Substitutions in a minibinder against a PAS fold-4 domain

The site on this PAS fold-4 domain-containing protein posed a mixed chemical problem. Its helices and loops carried leucines and valines among arginines and aspartates, so a binder had to cover a greasy surface while accommodating charges of both signs.

Target sequence: MSTAVWDLRTDQVSWQPEVYRLLGRDPRLGPLSLDQLLRADRPTLRRVVTSALLRGQAESGLVPIEQPGDEPRHLQVTGVPMLDQDGQVTALRMSLRQLA

Starting binder, 93 residues: DEPYSVVRIDEDRDDVRDFLRESAERLGAEVELESTPESIRFTIIDENPRMLDVFFELLVEELEDRGVAREEVEVRAGGRERSLRARAVPEDD

All structures and outcomes here were model predictions, and experiments might show different effects on binding.

At the start, binder helix 1 met target L54 through F19, S23 and R26. Helix 2 laid M51, F55 and L58 against target leucines and formed salt bridges through R50, E57, E61 and E62. Each candidate was built from and compared with the reference, the best design up to that point. All substitutions were in the binder.

The first candidate, F19Y with R26K and F55H, was inferior by the score. No reliable bound arrangement emerged, so its contacts could not be read. Both phenylalanines had rested against target L54, and R26 had hydrogen-bonded to that residue's backbone. More polar rings may have suited the leucine poorly, though the three changes could not be separated.

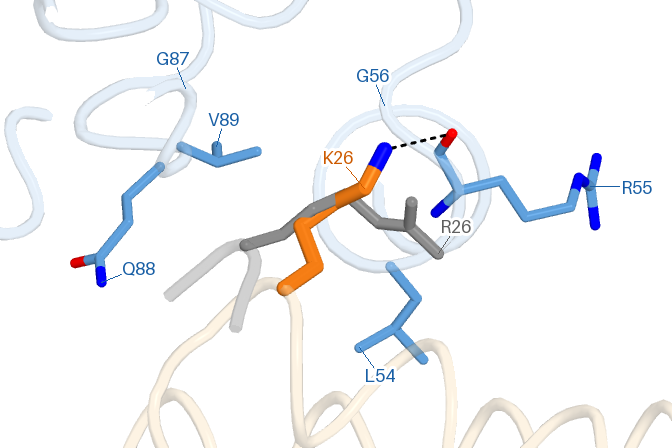
R26K beside target L54, R55 and V89, with the old side chain gray, the new one orange and target residues blue. Each close-up shows one of several predicted models, with close polar atoms joined by dashes; a bond that most other predictions lack is treated as absent in the text.

D46H with A86I had a positive predicted effect and became the reference. Both lay in loops where the old residues had made no lasting target contact. H46 now grazed target L8 and R9, I86 stayed uninvolved, and binder L58 gained contact with target V49. That added hydrophobic contact may have helped, but neither substitution could be credited alone.

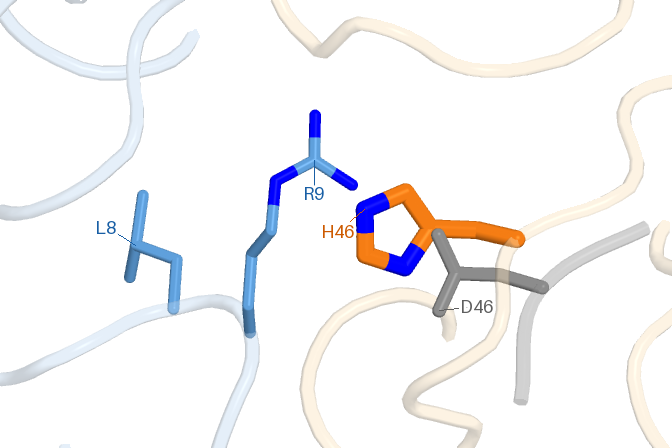
D46H near target L8 and R9.

M51I, F56I and R82K together were far superior by the score and were carried forward. In helix 2, I51 lay against target L8 as methionine had, while positions 56 and 82 stayed off the interface. Binder R66 also ceased to sit near the likewise positive target R55. The stiffer, branched isoleucine may have fitted L8 better, but the contacts explained little of so large a gain.

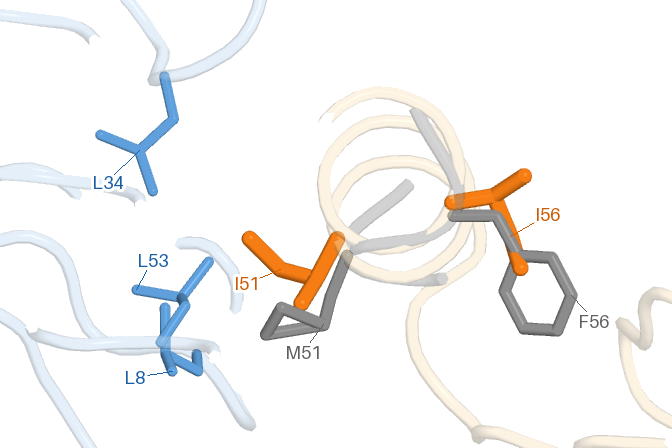
M51I and F56I, with target L8, L34 and L53.

For F55M with L59R, the predicted effect was strongly negative. Both helix 2 residues had touched target L54. M55 lost that contact, and R59 kept it but brought a charge to a hydrophobic patch. Although binder L58 reached further target residues, E57 lost its salt bridge to target R46. Poorer cover for L54 was a plausible cause.

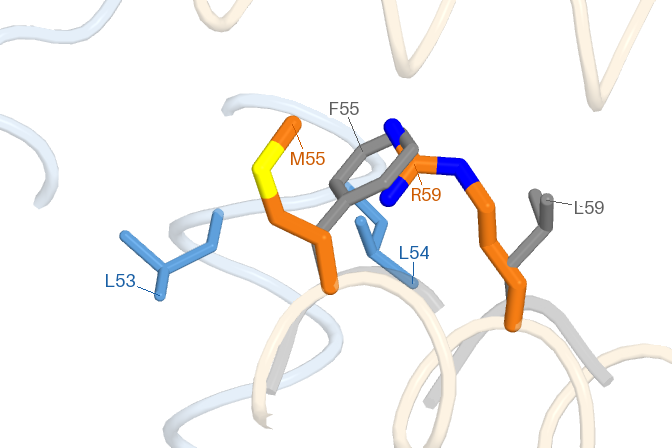
L59R and F55M beside target L53 and L54.

N48H with I51W proved far inferior by the score. In the loop before helix 2, N48 had hydrogen-bonded to the backbone of target L8 and to D11, whereas H48 bonded to the backbone of R9. W51 spread beyond target L8 to W6, D7 and L34 and hydrogen-bonded to D11. Broader contact was no benefit here, perhaps because the bulky rings disturbed a close fit.

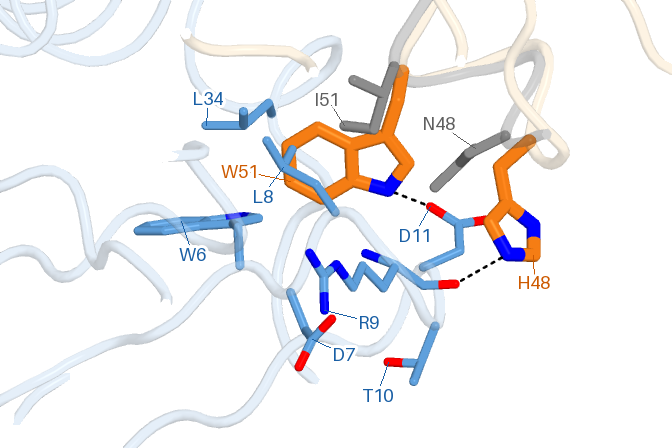
I51W and N48H among target W6, D7, L8, R9, D11 and L34.

Pairing S23I with R26I had a large negative predicted effect. The candidate could not be placed on the target with confidence. Both original residues had hydrogen-bonded to the backbone of target L54, and an isoleucine side chain cannot do so, which suggested that this edge of the site needed polar partners.

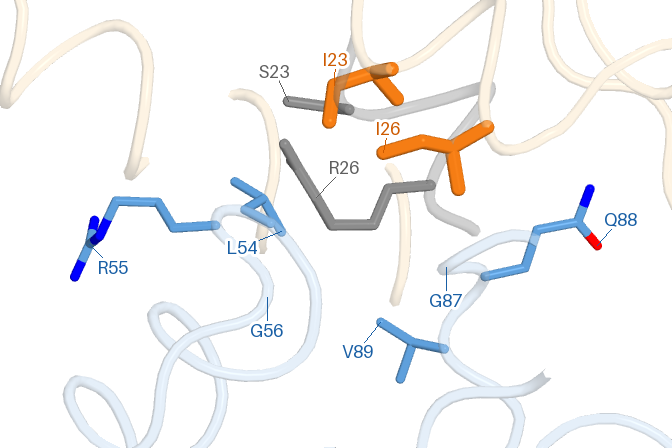
R26I and S23I laid onto the earlier design's pose, near target L54, R55 and V89.

R26W with E61D left the score essentially level, and the reference stayed. W26 hydrogen-bonded to the backbone of target R55 instead of L54, added contact with G56 and kept the main-chain bond to V89. The shorter D61 still paired with target R46, and binder E47 gained a salt bridge to target R9. The main interactions appeared to have been preserved or replaced.

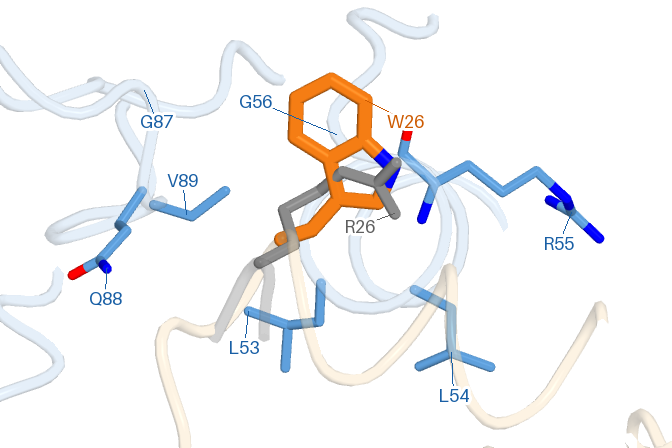
R26W beside target L54, R55, G56 and V89.

When R26W came with S23A, the candidate was far inferior by the score. A23 lost the serine's hydrogen bond and only brushed target L54. W26 bonded to the backbone of target L53 and reached P81 and L83, but lost the main-chain bond to V89. Since tryptophan had been tolerated in the previous candidate, the missing serine hydroxyl was a likely contributor.

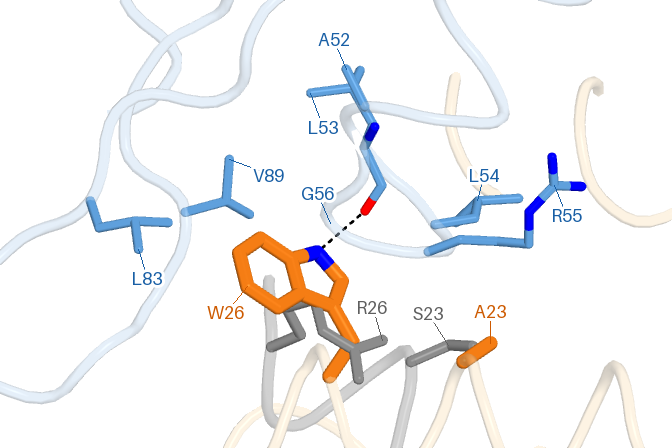
R26W and S23A, with target L53, L54, R55, L83 and V89.

The predicted effect of R26Y with R50L was strongly negative. Y26 kept the main-chain bond to target V89 but gave up the hydrogen bond to L54. In helix 2, R50 had formed salt bridges with target D11 and D35, whereas L50 hardly reached D11. Those aspartates probably missed their positive partner, especially as binder E57 now lay near target D35.

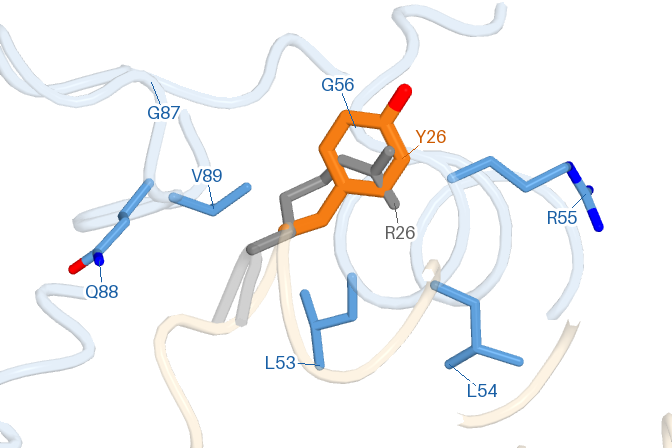
R26Y near target L54, R55, G56 and V89.

V7L, R17A and S83A made no appreciable difference to the score and were not kept. They lay in strand 1, helix 1 and a loop, respectively, and none engaged the target before or after.

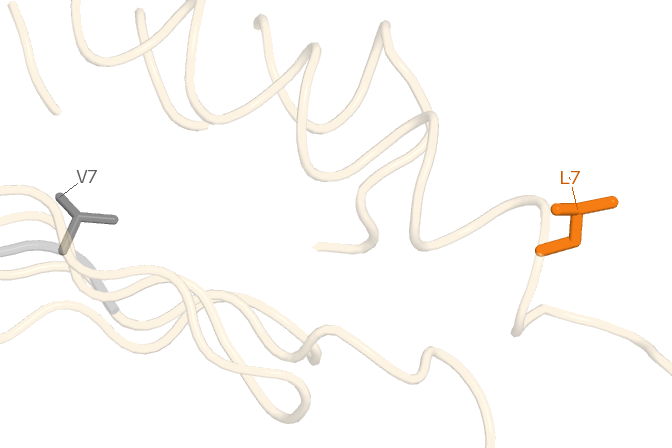
V7L with the old binder laid onto the new pose, and no target residue close enough to draw.

R26W combined with I51M was inferior by the score. M51 still touched target L8, but the binder shifted on the target. W26 bonded to the backbone of target L53 and lost V89, while binder E57 lost its salt bridge to target R46. Both unfavorable tryptophan candidates had thus lacked the V89 main-chain bond that the neutral one retained, suggesting that it mattered.

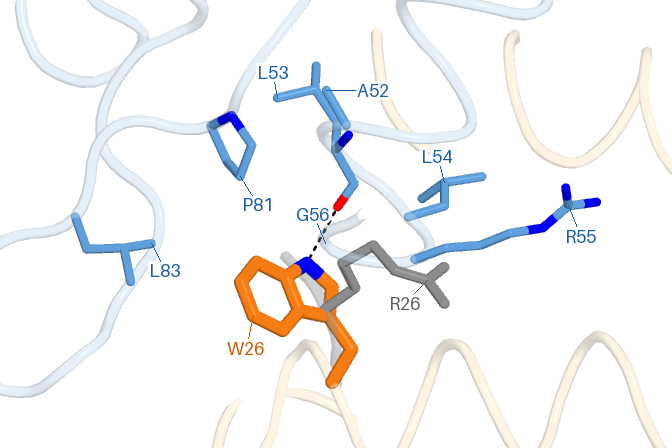
R26W with the old binder laid onto the new pose, near target L53, L54, R55, P81 and L83.

R26H with R50Y also had a negative predicted effect. H26 hydrogen-bonded to the backbone of target R55 and retained the V89 bond. Y50 made only glancing contact with target D11, and both aspartate salt bridges disappeared. As with leucine, a neutral residue at 50 seemed a poor match for this acidic patch, although position 26 had changed both times.

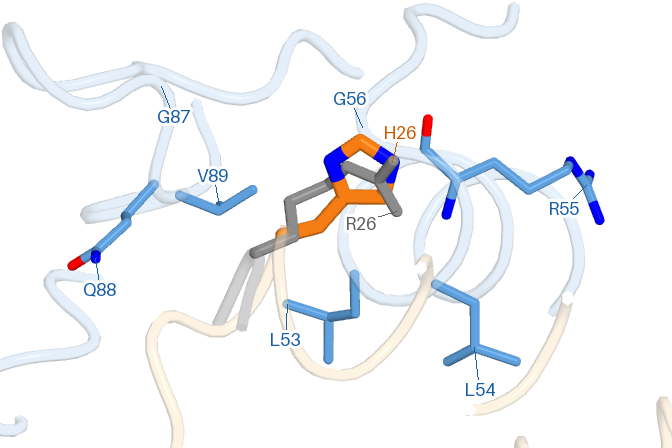
R26H beside target L54, R55, G56 and V89.

D18E with L20V was superior by the score and became the reference. Neither helix 1 position contacted the target in either form, but binder S23 now nestled against target L54 as well as bonding to it. A small adjustment of the helix was possible, though that contact had also appeared in inferior candidates and did not explain the gain.

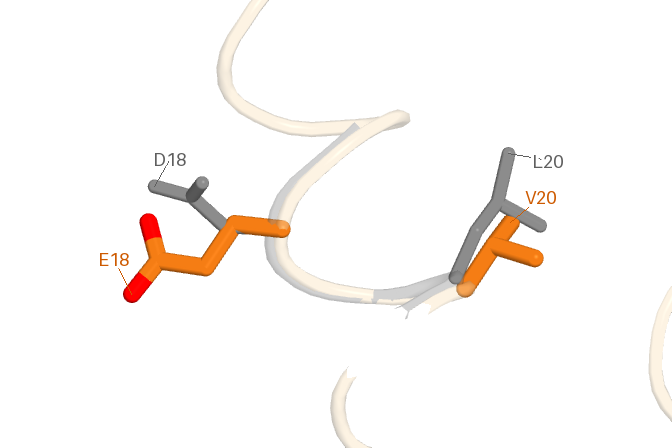
D18E and L20V, with no target residue close enough to draw.

For I51M with E62R, the predicted effect was negative. M51 extended beyond target L8 to L34 and L53. In helix 2, R62 touched target T50 and L54 but could not keep the glutamate's salt bridge to target R55. The charge reversal, the loss of isoleucine, or both may have outweighed the added contacts.

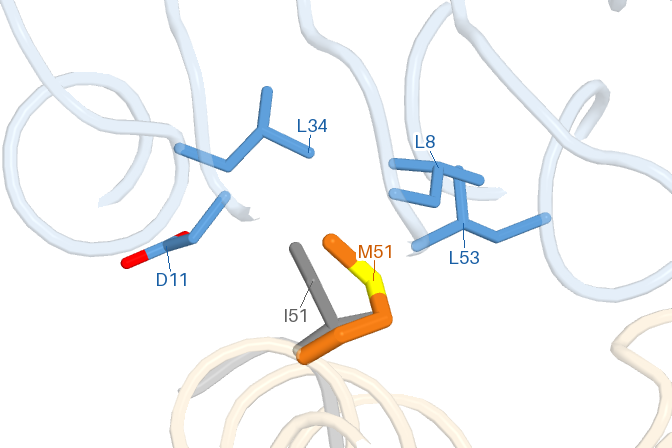
I51M among target L8, D11, L34 and L53.

The candidate carrying E38R and L59V was inferior by the score. Loop position 38 stayed clear of the target. V59 touched target L54 more fully than the leucine had, but binder L58 lost contact with target R46, and binder E62 with target L54. Valine, which favors helices less than leucine does, may have unsettled helix 2.

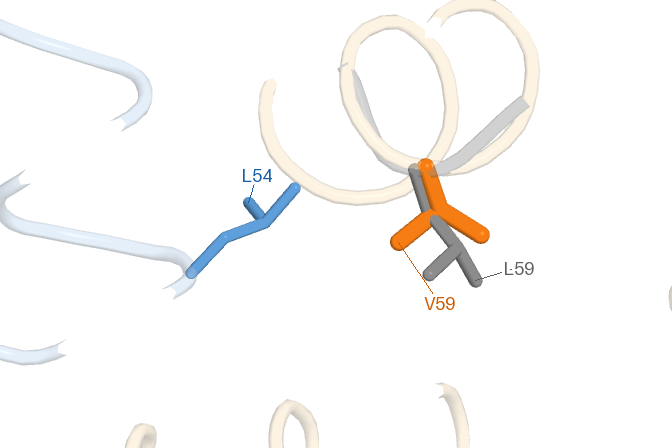
L59V beside target L54.

I51L, L59V and E64R together had a negative predicted effect. L51 kept contact with target L8, V59 again met target L54, and position 64 remained off the interface. Binder L27 and L58 gained target L53, but L58 again lost target R46, and binder R50 lost its salt bridge to target D35. Even conservative hydrophobic exchanges could apparently disturb the neighboring charge pairs.

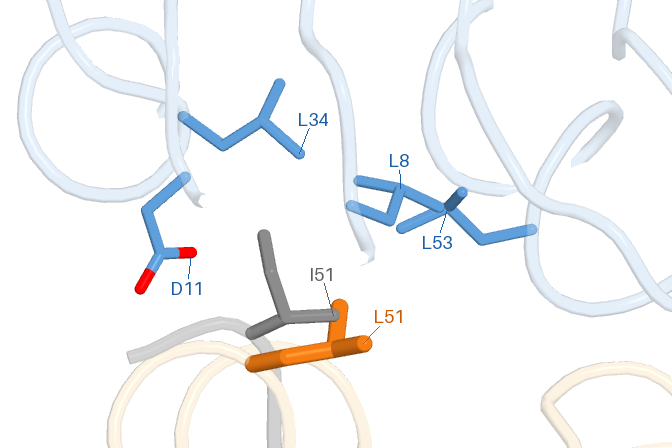
I51L with target L8, D11, L34 and L53.

F19R with E61M was far inferior by the score. R19 gave up the phenylalanine's contact with target L54 and placed a positive charge near target R55. M61 touched target R46 but could not form a salt bridge, and binder R26 lost its hydrogen bond to target L54. Each substitution removed complementary chemistry, so both probably contributed.

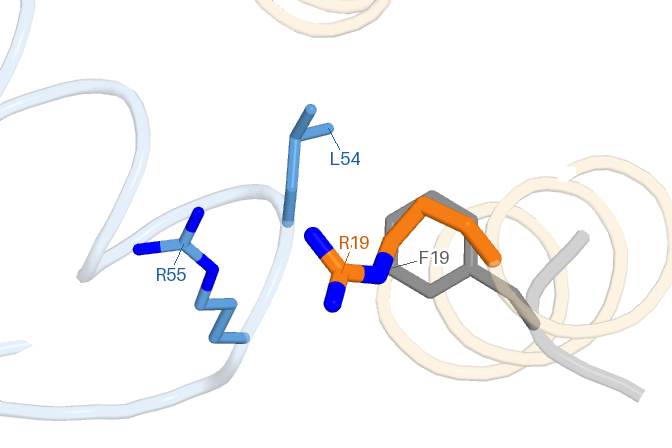
F19R near target L54 and R55.

E25R with E47P had a roughly neutral predicted effect and was not adopted. In helix 1, E25 had skimmed target Q88, whereas R25 hydrogen-bonded to the backbone of target D86. In the loop, P47 lost the glutamate's faint contact with target R9. These peripheral exchanges brought no net benefit.

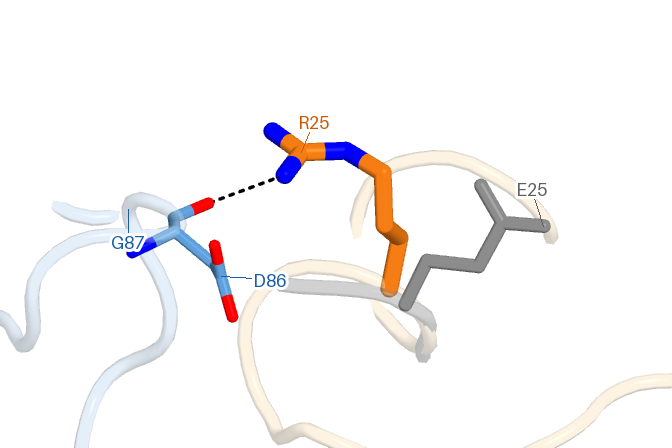
E25R near target D86 and G87.

The best design overall was the reference established by D18E and L20V, which also carried D46H, A86I, M51I, F56I and R82K. It was far superior to the start by the score, and its interface was predicted with confidence.

Final binder: DEPYSVVRIDEDRDDVREFVRESAERLGAEVELESTPESIRFTIIHENPRILDVFIELLVEELEDRGVAREEVEVRAGGREKSLRIRAVPEDD

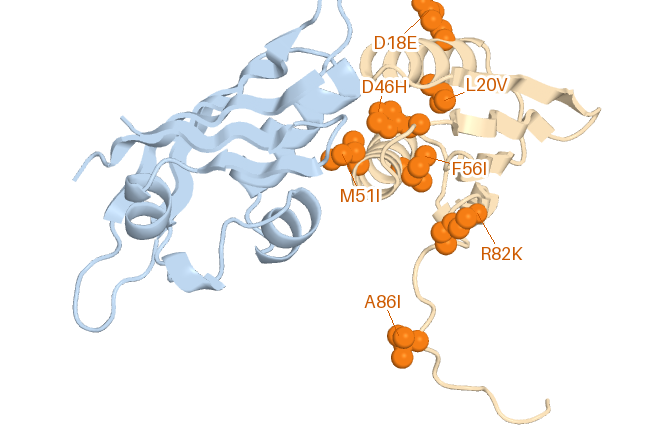
The final complex, with the target pale blue, the binder pale orange and side chains that differ from the start as orange spheres.

The predictions favored an interface centered on target L54, with binder F19, F55 and L58 covering its side chain and S23 and R26 hydrogen-bonding to its backbone. Position 26 also supplied a main-chain bond to target V89, and no candidate replacing its arginine was superior. Near target L8, the preferred combination was asparagine at binder position 48 for a backbone hydrogen bond and isoleucine at 51 for hydrophobic contact.

Around these, the predictions favored complementary charges: binder R50 against target D11 and D35, acidic residues at 57 and 61 against target R46, and E62 against target R55. They disfavored polar or charged replacements for the hydrophobic residues around target L54, loss of the hydroxyl at 23, valine at 59, and added bulk at 48 and 51. New positive charge near target R55 also fared poorly, although the final design tolerated binder R66 there. Because substitutions always came in groups, each preference remained an inference, and extra contacts alone did not signal better predicted binding.